Researcher: Which surface does this minibinder cover on its target, the DUF411 domain-containing protein from Janibacter?

The target sequence is: MSTITRRSLLALPLGGLLAACSGPTTPVDRLAMTVYKDASCGCCGGWVTHAEEHGFAITTELPDNLATVWTEHDIPLDLQSCHLARHRDGHLFVGHVPVRHVLEYLADPPKGARGLSVPAMPVGTPGMEQGDRFDPYSVMLITKGEPRVFAKVSSPADQEV

The starting binder, 63 residues long, is: DEALYRELRRRLEERRAEEPYASVGLALLERFYQEYRESGETDAERRKFVRRARAIEELFLPQ

Predicted starting complex, target first:
């Protein structure tokens, strides 16, 4: 009498689980930016601190060649600076843009705009503070065409949220 | 409009103790509302305020 061995191939259970985590989207996640800078850039670090103090979560990348970053994002020479911040929504913030202006931009991006730039490193911008010195400057709108003025900044008070 | 402003202000104030960055959202909301109030309150300025207020909600409040 043969013993019949039943090996049940219990196939996979499959839990078609939908893990739709409604993901708690926290303010930190919505204020995330990646900053591309040279490792030796001290004023770029000062700007990162300014952003973090205002609720931005910053990840820093140290590319071998910052020129690649300008080329990849099509940043014209006249709008370049010492660093580029990329918001999680893809908007770009080049140089020492005050967080006040970053937030104003993110709250209502102009049509066709790609982000903001403060070209060069004007004295008194966030991360470029030098005592009471302040060089008035313009925050420039980055577009596919000619840059335009987004805001004129005449004093430190114009940089506050 | 005013009702939206008051509701968002209330929600942001409630969160300040838990989320220190809610104070940043409050400051921004107050600035945008003041700009609207000083703008002559046209339909275009009202729509601009509403867009900005909804963005503050998205950026600073849980959904």
């Amino acid at each position: 009498m043969s013993t019949i061995t039943r090996r049940s191939l219990l196939a996979l259970p499959l839990g078609g689980l939908l893990a739709a985590c409604s993901g708690p989207t926290t303010p930190v996640d919505r204020l995330a930016m990646t900053v591309y800078k040279d490792a030796s850039c001290g004023c770029c670090g000062g700007w990162v601190t300014h952003a973090e103090e205002h609720g931005f979560a910053i990840t820093t990348e140290l590319p071998d060649n910052l020129a690649t970053v300008w080329t990849e994002h099509d940043i014209p020479l006249d709008l370049q600076s010492c660093h580029l911040a990329r918001h999680r929504d893809g908007h770009l913030f080049v140089g020492h843009v005050p967080v006040r202006h970053v937030l104003e931009y993110l709250a209502d991006p102009p049509k066709g705009a790609r982000g903001l730039s403060v070209p060069a490193m004007p004295v008194g911008t966030p991360g470029m503070e030098q005592g009471d010195r302040f060089d008035p400057y313009s925050v420039m709108l980055i577009t596919k065409g000619e840059p335009r003025v987004f805001a004129k900044v005449s004093s430190p008070a114009d940089q506050e949220v | 409009d005013e009702a939206l402003y008051r509701e968002l202000r209330r929600r942001l104030e409630e969160r300040r103790a838990e989320e220190p960055y809610a104070s940043v959202g409050l400051a921004l909301l107050e600035r945008f509302y003041q700009e609207y109030r000083e703008s002559g309150e046209t339909d275009a300025e009202r729509r601009k305020f509403v867009r900005r207020a909804r963005a503050i909600e998205e950026l600073f409040l849980p959904q």

Modeller: Binder helices 2 and 3 lie over the target helix bearing Arg100, Leu103, Glu104 and Ala107. Around it are the target's Arg30, Leu31, His54, Gly55, Asp108, Glu160 and Val161, so the patch mixes hydrophobic and charged groups. All the structures and binding outcomes here are computed, and none rests on an experiment.

Researcher: Would one expect the mutant with A27L and F32W to bind less well than the starting design?

Modeller: Yes, weaker binding is predicted, so the starting design stays. In binder helix 2, Ala27 rests against target Val161, which leucine only grazes. Trp32 keeps the phenylalanine's contacts with target Glu104 and Ala107 and adds Leu103, while binder Arg52 leaves Ala107. The extra bulk may disturb the fit, but neither mutation can be blamed separately.

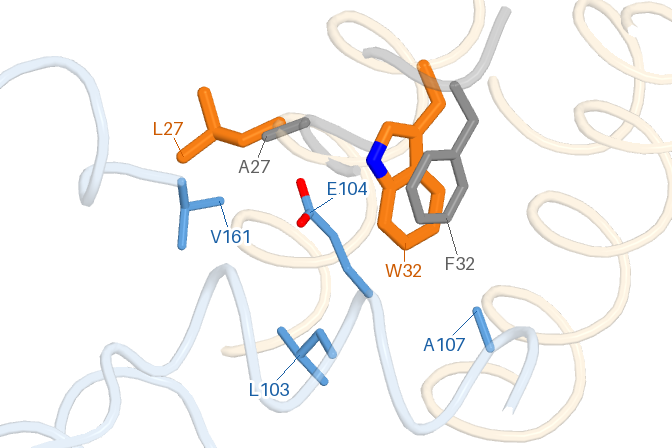
A27L and F32W beside target Leu103, Glu104, Ala107 and Val161, with old side chains gray, new ones orange and target residues blue. These views use one predicted model apiece and draw its polar contacts as dashes; the text counts only contacts that most of the models share.

Researcher: Does Y21S reduce the binder's affinity for the target?

Modeller: No, it raises the predicted affinity and is carried forward. Tyr21, in binder helix 2, lies against target His54 and Gly55, which serine hardly reaches. However, binder Val24 now meets target Val161, and binder Leu59 meets target Leu31. Removing the ring may let both helices settle more closely.

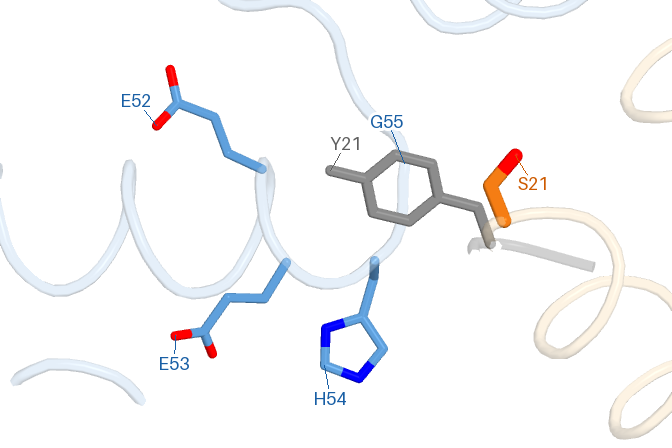
Y21S with target Glu52, Glu53, His54 and Gly55.

Researcher: Briefly, what does E58R do to binding?

Modeller: Essentially nothing in the prediction, so Glu58 stays. This residue in binder helix 3 hydrogen-bonds through its backbone to target Arg30, whereas arginine makes only glancing contact. That bond appears dispensable.

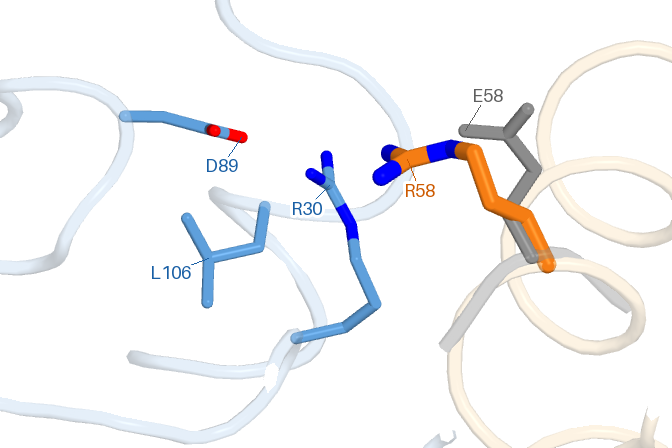
E58R with target Arg30, Asp89 and Leu106.

Researcher: Is the interaction likely to be reinforced by A3E together with L28Q?

Modeller: Yes, it is predicted to strengthen, and both join the best design so far. Position 3, in binder helix 1, has no lasting target contact either way. In helix 2, Leu28 touches target Leu103 and Val161; glutamine keeps Leu103 and hydrogen-bonds to the backbone of target Arg100. Binder Arg52 also gains a salt bridge to target Glu104, and binder Glu35 no longer sits near that like charge. These polar changes could explain the gain, though neither mutation is tested alone.

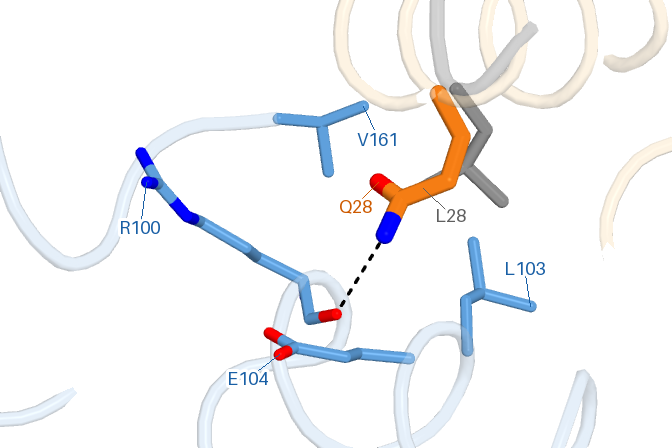
L28Q with target Arg100, Leu103, Glu104 and Val161.

Researcher: How would you rate K48G for binding?

Modeller: Very harmful, by the prediction. Lys48, in binder helix 3, only brushes target Asp108, and glycine has no steady contact. Binder Gln28 loses its hydrogen bond, and binder Arg52 switches from target Glu104 to Asp108. Glycine may loosen the helix, and the missing positive charge may matter beside these acidic residues.

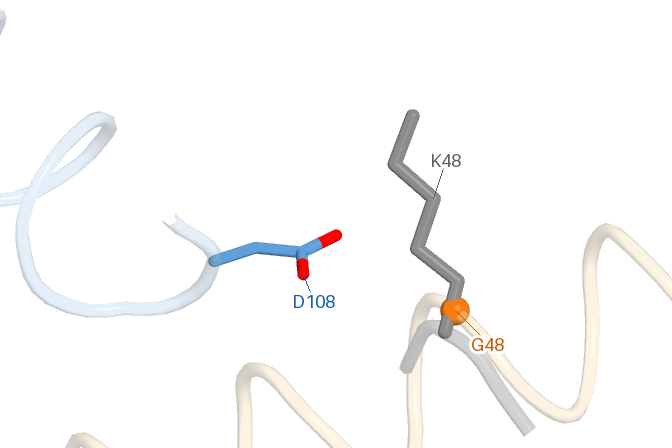
K48G with target Asp108.

Researcher: Would one anticipate weaker binding from K48R than from the best design so far?

Modeller: No, comparable binding is expected, and Lys48 stays. Arginine turns the lysine's faint contact with target Asp108 into a salt bridge, without a clear benefit. A positive charge in this vicinity may be enough.

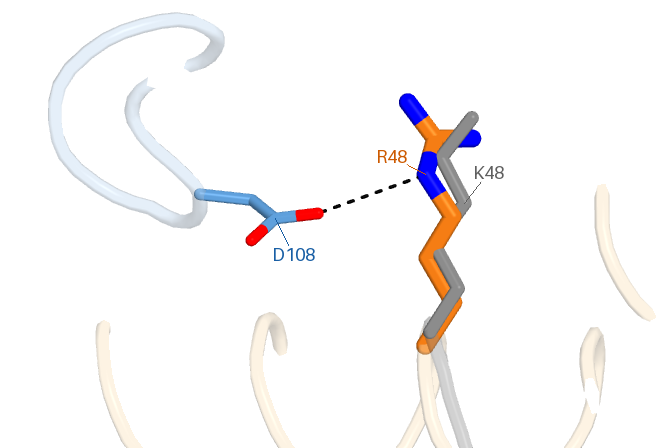
K48R with target Asp108.

Researcher: Do F60W and Q63L together reduce affinity?

Modeller: Yes, predicted affinity falls, and neither is kept. In binder helix 3, tryptophan contacts target Leu31 and Leu103 just as Phe60 does, while the binder's terminal residue 63 moves from target Pro24 to Thr25. Binder Gln28 shifts its hydrogen bond from the backbone of target Arg100 to that of Leu103, and binder Arg52 leaves target Ala107. The larger ring may displace the helices, but the two mutations cannot be disentangled.

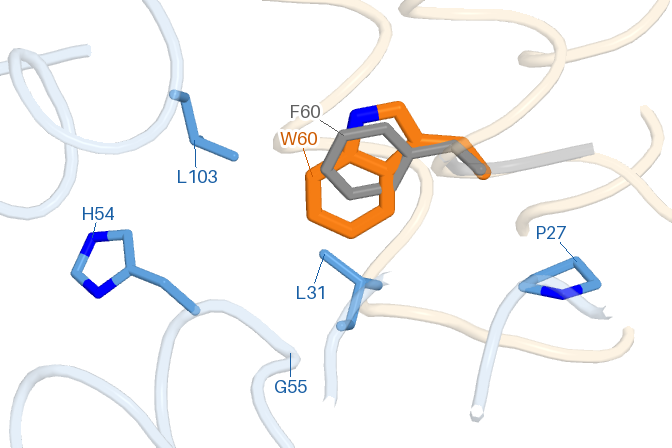
F60W with target Pro27, Leu31, His54, Gly55 and Leu103.

Researcher: In short, how does Q28V affect binding?

Modeller: No appreciable effect is predicted, so Gln28 stays. Valine still touches target Leu103, but its side chain cannot hydrogen-bond to Arg100. Target Glu104 loses its salt bridge with binder Arg52 and again lies near binder Glu35. So the polar contacts that arrive with A3E and L28Q seem less decisive than they first appear.

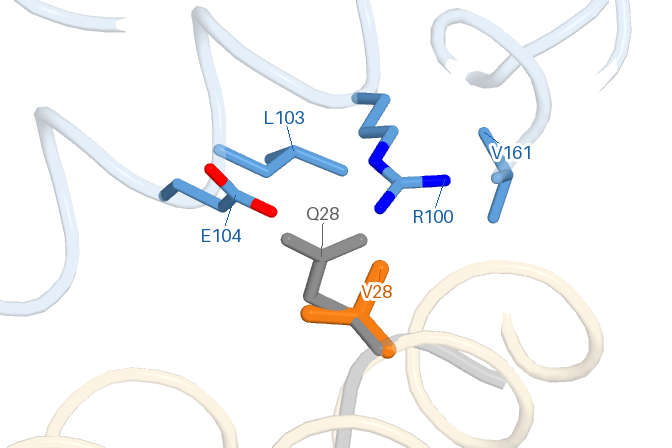
Q28V with target Arg100, Leu103, Glu104 and Val161.

Researcher: Is E58D likely to reinforce the interaction?

Modeller: No, the modelled strength is about the same, and Glu58 remains. The shorter aspartate no longer leans on target Arg30 but preserves the hydrogen bond from the binder's backbone. Together with E58R, this suggests a position tolerant of both length and charge.

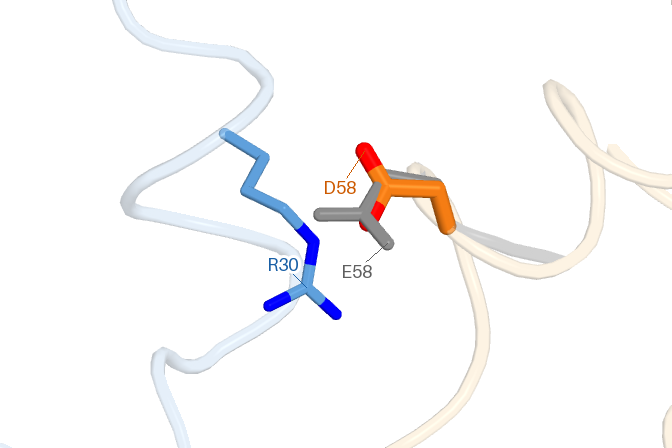
E58D with target Arg30.

Researcher: What is your rating of K48S?

Modeller: Strongly harmful to predicted binding. Serine, like lysine, just skims target Asp108, but binder Arg52 loses its salt bridge to target Glu104. Glycine's flexibility therefore cannot be the whole story at this position; the loss of positive charge is common to both mutants.

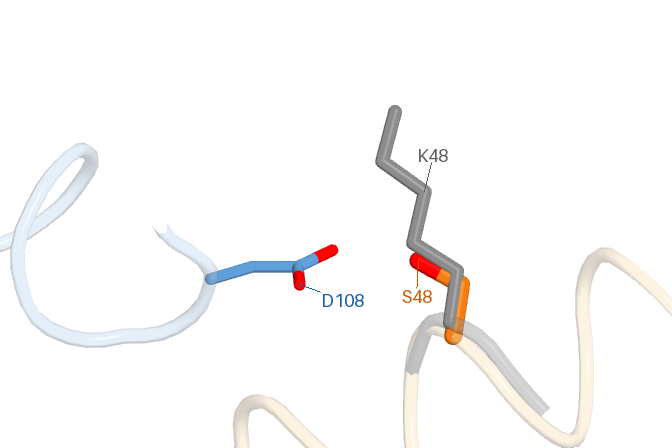
K48S with target Asp108.

Researcher: Would you expect the F32Y mutant to bind less well than the best design so far?

Modeller: Yes, far weaker binding is expected. Binder Phe32 sits against target Glu104 and Ala107, whereas the tyrosine mutant cannot be placed reliably on the target. Perhaps the added hydroxyl lacks room or a hydrogen-bond partner, but there are no trustworthy new contacts to confirm that.

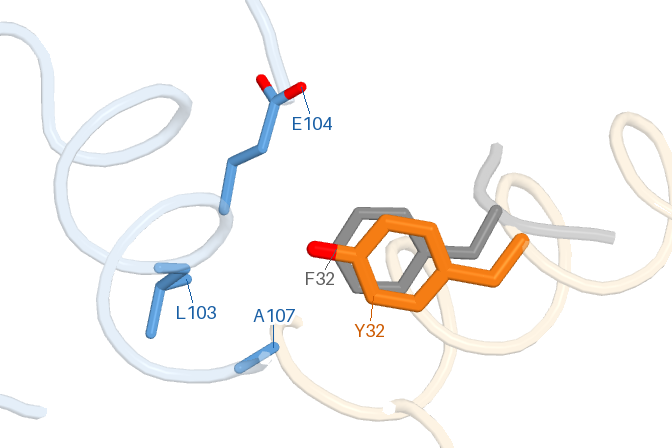
F32Y with target Leu103, Glu104 and Ala107.

Researcher: Does R52L lower affinity?

Modeller: Yes, predicted affinity drops sharply. Arg52, in binder helix 3, pairs with target Glu104 and lies against Ala107. With leucine, no dependable binding arrangement emerges. Arginine offers a long aliphatic stem and a charged tip, and a shorter, neutral side chain probably cannot do both jobs.

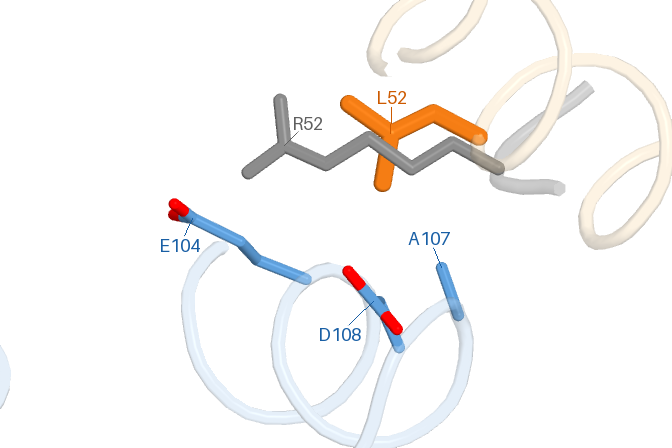
R52L with target Glu104, Ala107 and Asp108.

Researcher: Briefly, V24I and binding?

Modeller: It impairs predicted binding. Valine and isoleucine at this position in binder helix 2 both contact target His54 and Val161, so the contacts do not explain the loss. Space for the extra carbon may be limited.

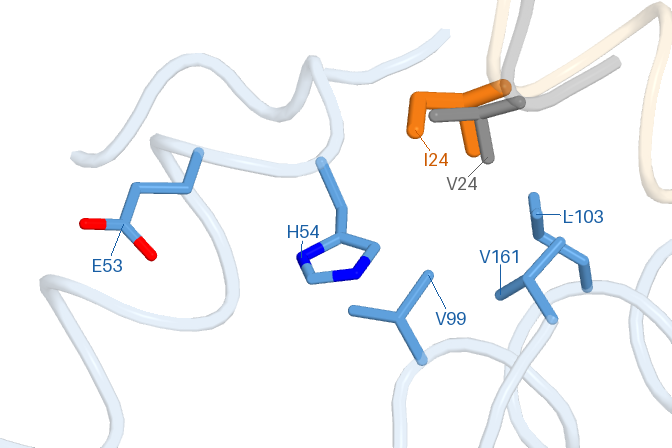
V24I with target Glu53, His54, Val99, Leu103 and Val161.

Researcher: Is K48Y likely to strengthen the interaction?

Modeller: No, it is predicted to undermine it severely. Tyrosine retains marginal contact with target Asp108, and binder Arg52 again loses its bridge to target Glu104. Q28V loses that bridge without penalty, so it is an incomplete explanation. The better inference is that position 48 needs positive charge, since small and large neutral residues fare badly while arginine is tolerated.

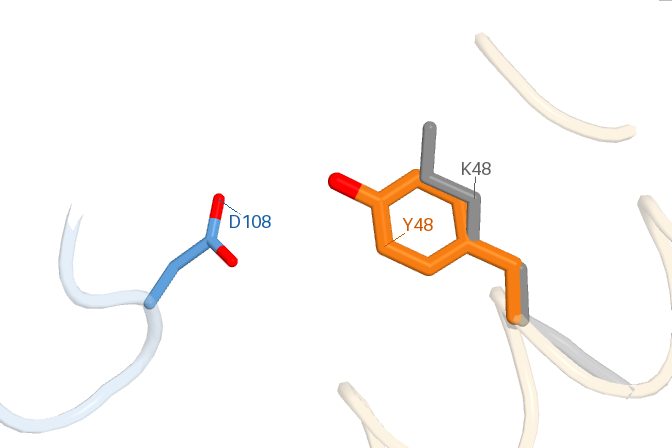
K48Y near target Asp108, with the old binder superimposed on the new pose.

Researcher: How does R31M rate for binding?

Modeller: Harmful, according to the prediction. Arg31, in binder helix 2, lies against target Arg100 despite their like charges. Methionine keeps that contact, removes the apparent repulsion and also reaches target Val161. These changes look favorable and leave the loss unexplained.

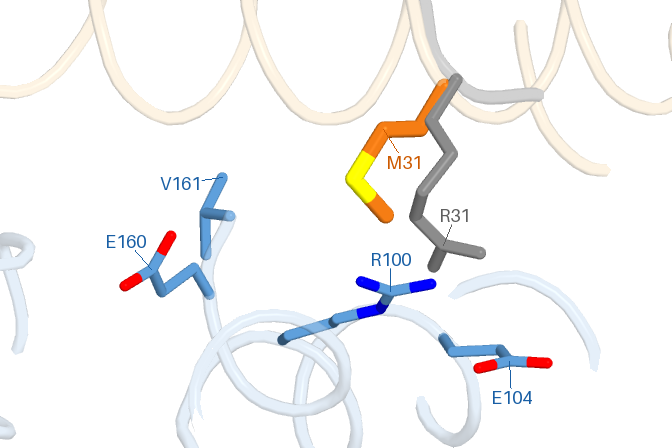
R31M with target Arg100, Glu104, Glu160 and Val161.

Researcher: Would one anticipate that A53L binds less well than the best design so far?

Modeller: Yes, weaker binding is predicted. Neither alanine nor leucine at this site in binder helix 3 holds a target contact. Yet binder Val24 parts from target Val161, and binder Arg52 from target Ala107. Added bulk may alter how the binder's own helices fit together.

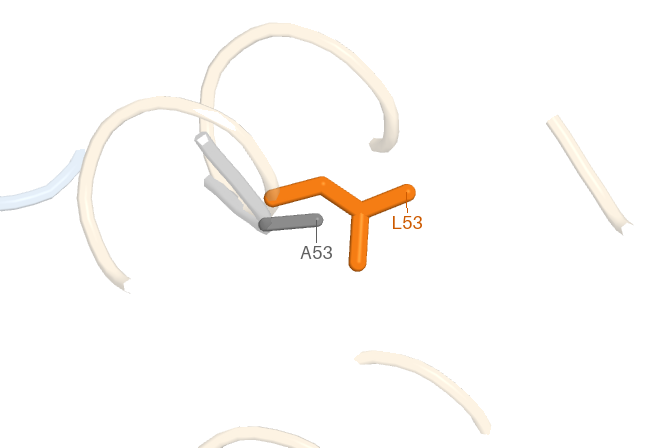
A53L, with no target residue near enough to be drawn.

Researcher: Does V24T reduce affinity?

Modeller: No, it raises the computed affinity, making this the best design so far. Threonine keeps the valine's contacts with target His54 and Val161 and adds a hydrogen bond to His54. It has nearly the same shape, with a hydroxyl replacing a methyl, so it probably gains a polar partner without isoleucine's extra bulk.

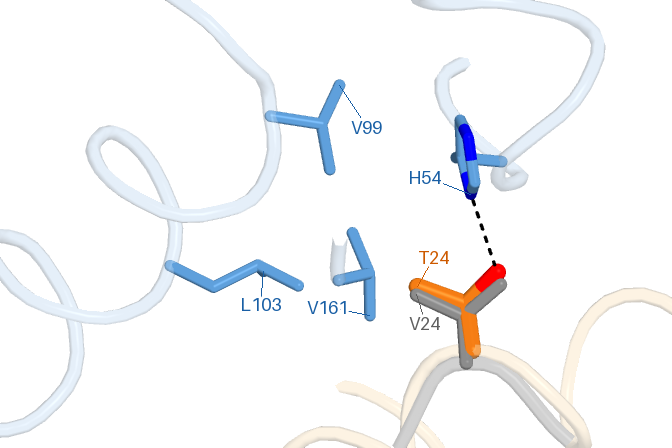
V24T with target His54, Val99, Leu103 and Val161.

Researcher: In brief, what does R52F do to binding?

Modeller: It greatly impairs it in the prediction. Phenylalanine touches target Ala107 and Asp108 but cannot form the arginine's salt bridge with Glu104, and binder Phe32 loses contact with target Ala107. As with leucine, a hydrophobic side chain seems a poor match for this acidic edge.

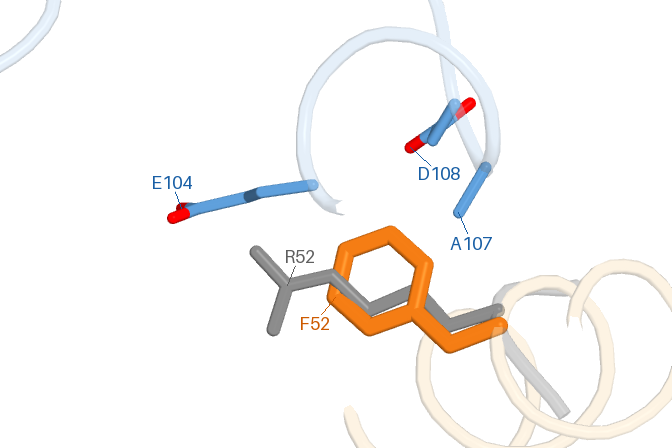
R52F with target Glu104, Ala107 and Asp108.

Researcher: Is F60L likely to reinforce the interaction?

Modeller: No, it is expected to weaken it. Binder Phe60 spans target Leu31 and Leu103, while leucine reaches only Leu31. Binder Leu59 also stops nestling against target Arg30 and Leu31, though its backbone gains a hydrogen bond to Arg30, and binder Pro20 meets target His54. Those gains apparently fail to offset a less well-filled hydrophobic patch.

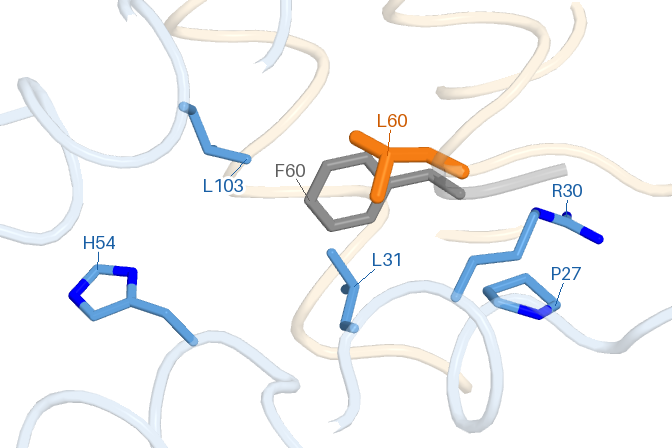
F60L with target Pro27, Arg30, Leu31, His54 and Leu103.

Researcher: Which design is best overall?

Modeller: The one carrying A3E, Y21S, V24T and L28Q. Its interface is modelled with confidence, and its predicted binding is far better than the starting design's.

Its sequence is: DEELYRELRRRLEERRAEEPSASTGLAQLERFYQEYRESGETDAERRKFVRRARAIEELFLPQ

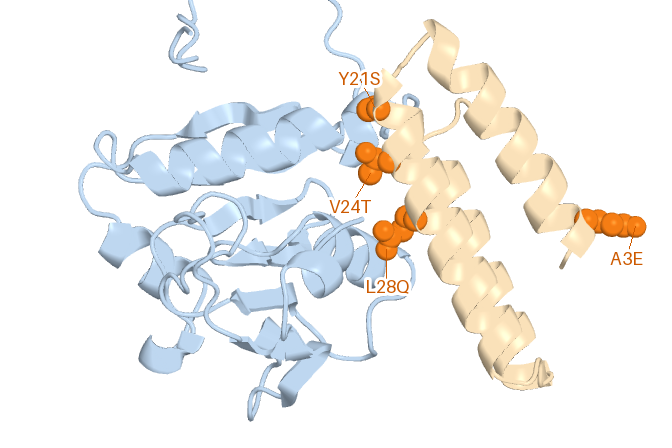
The whole final complex, with the target pale blue, the binder pale orange and the side chains changed from the start as orange spheres.

Researcher: What does this target want from a binder?

Modeller: The predictions favor a closely fitted hydrophobic center: binder Phe32 against target Glu104 and Ala107, binder Phe60 across target Leu31 and Leu103, and binder Leu59 against target Arg30 and Leu31. The binder's small Ala27 and Ala55 meet target Val161 and Ala107, respectively.

Facing target Glu104 and Asp108, they favor positive charge on the binder: arginine at 52 and lysine or arginine at 48, alongside Arg51, which bridges to Asp108 but is never varied. Near target His54, they prefer a small serine at binder position 21 and a hydrogen-bonding threonine at 24. Binder position 28 accepts glutamine or valine, position 58 accepts either charge, and position 31 does better with arginine than methionine.

They argue against neutral residues at binder positions 48 and 52, tyrosine at 32, leucine at 60, and extra bulk at 24 or 53. Tryptophan at 32 or 60 is also suspect, though each appears only with a second mutation.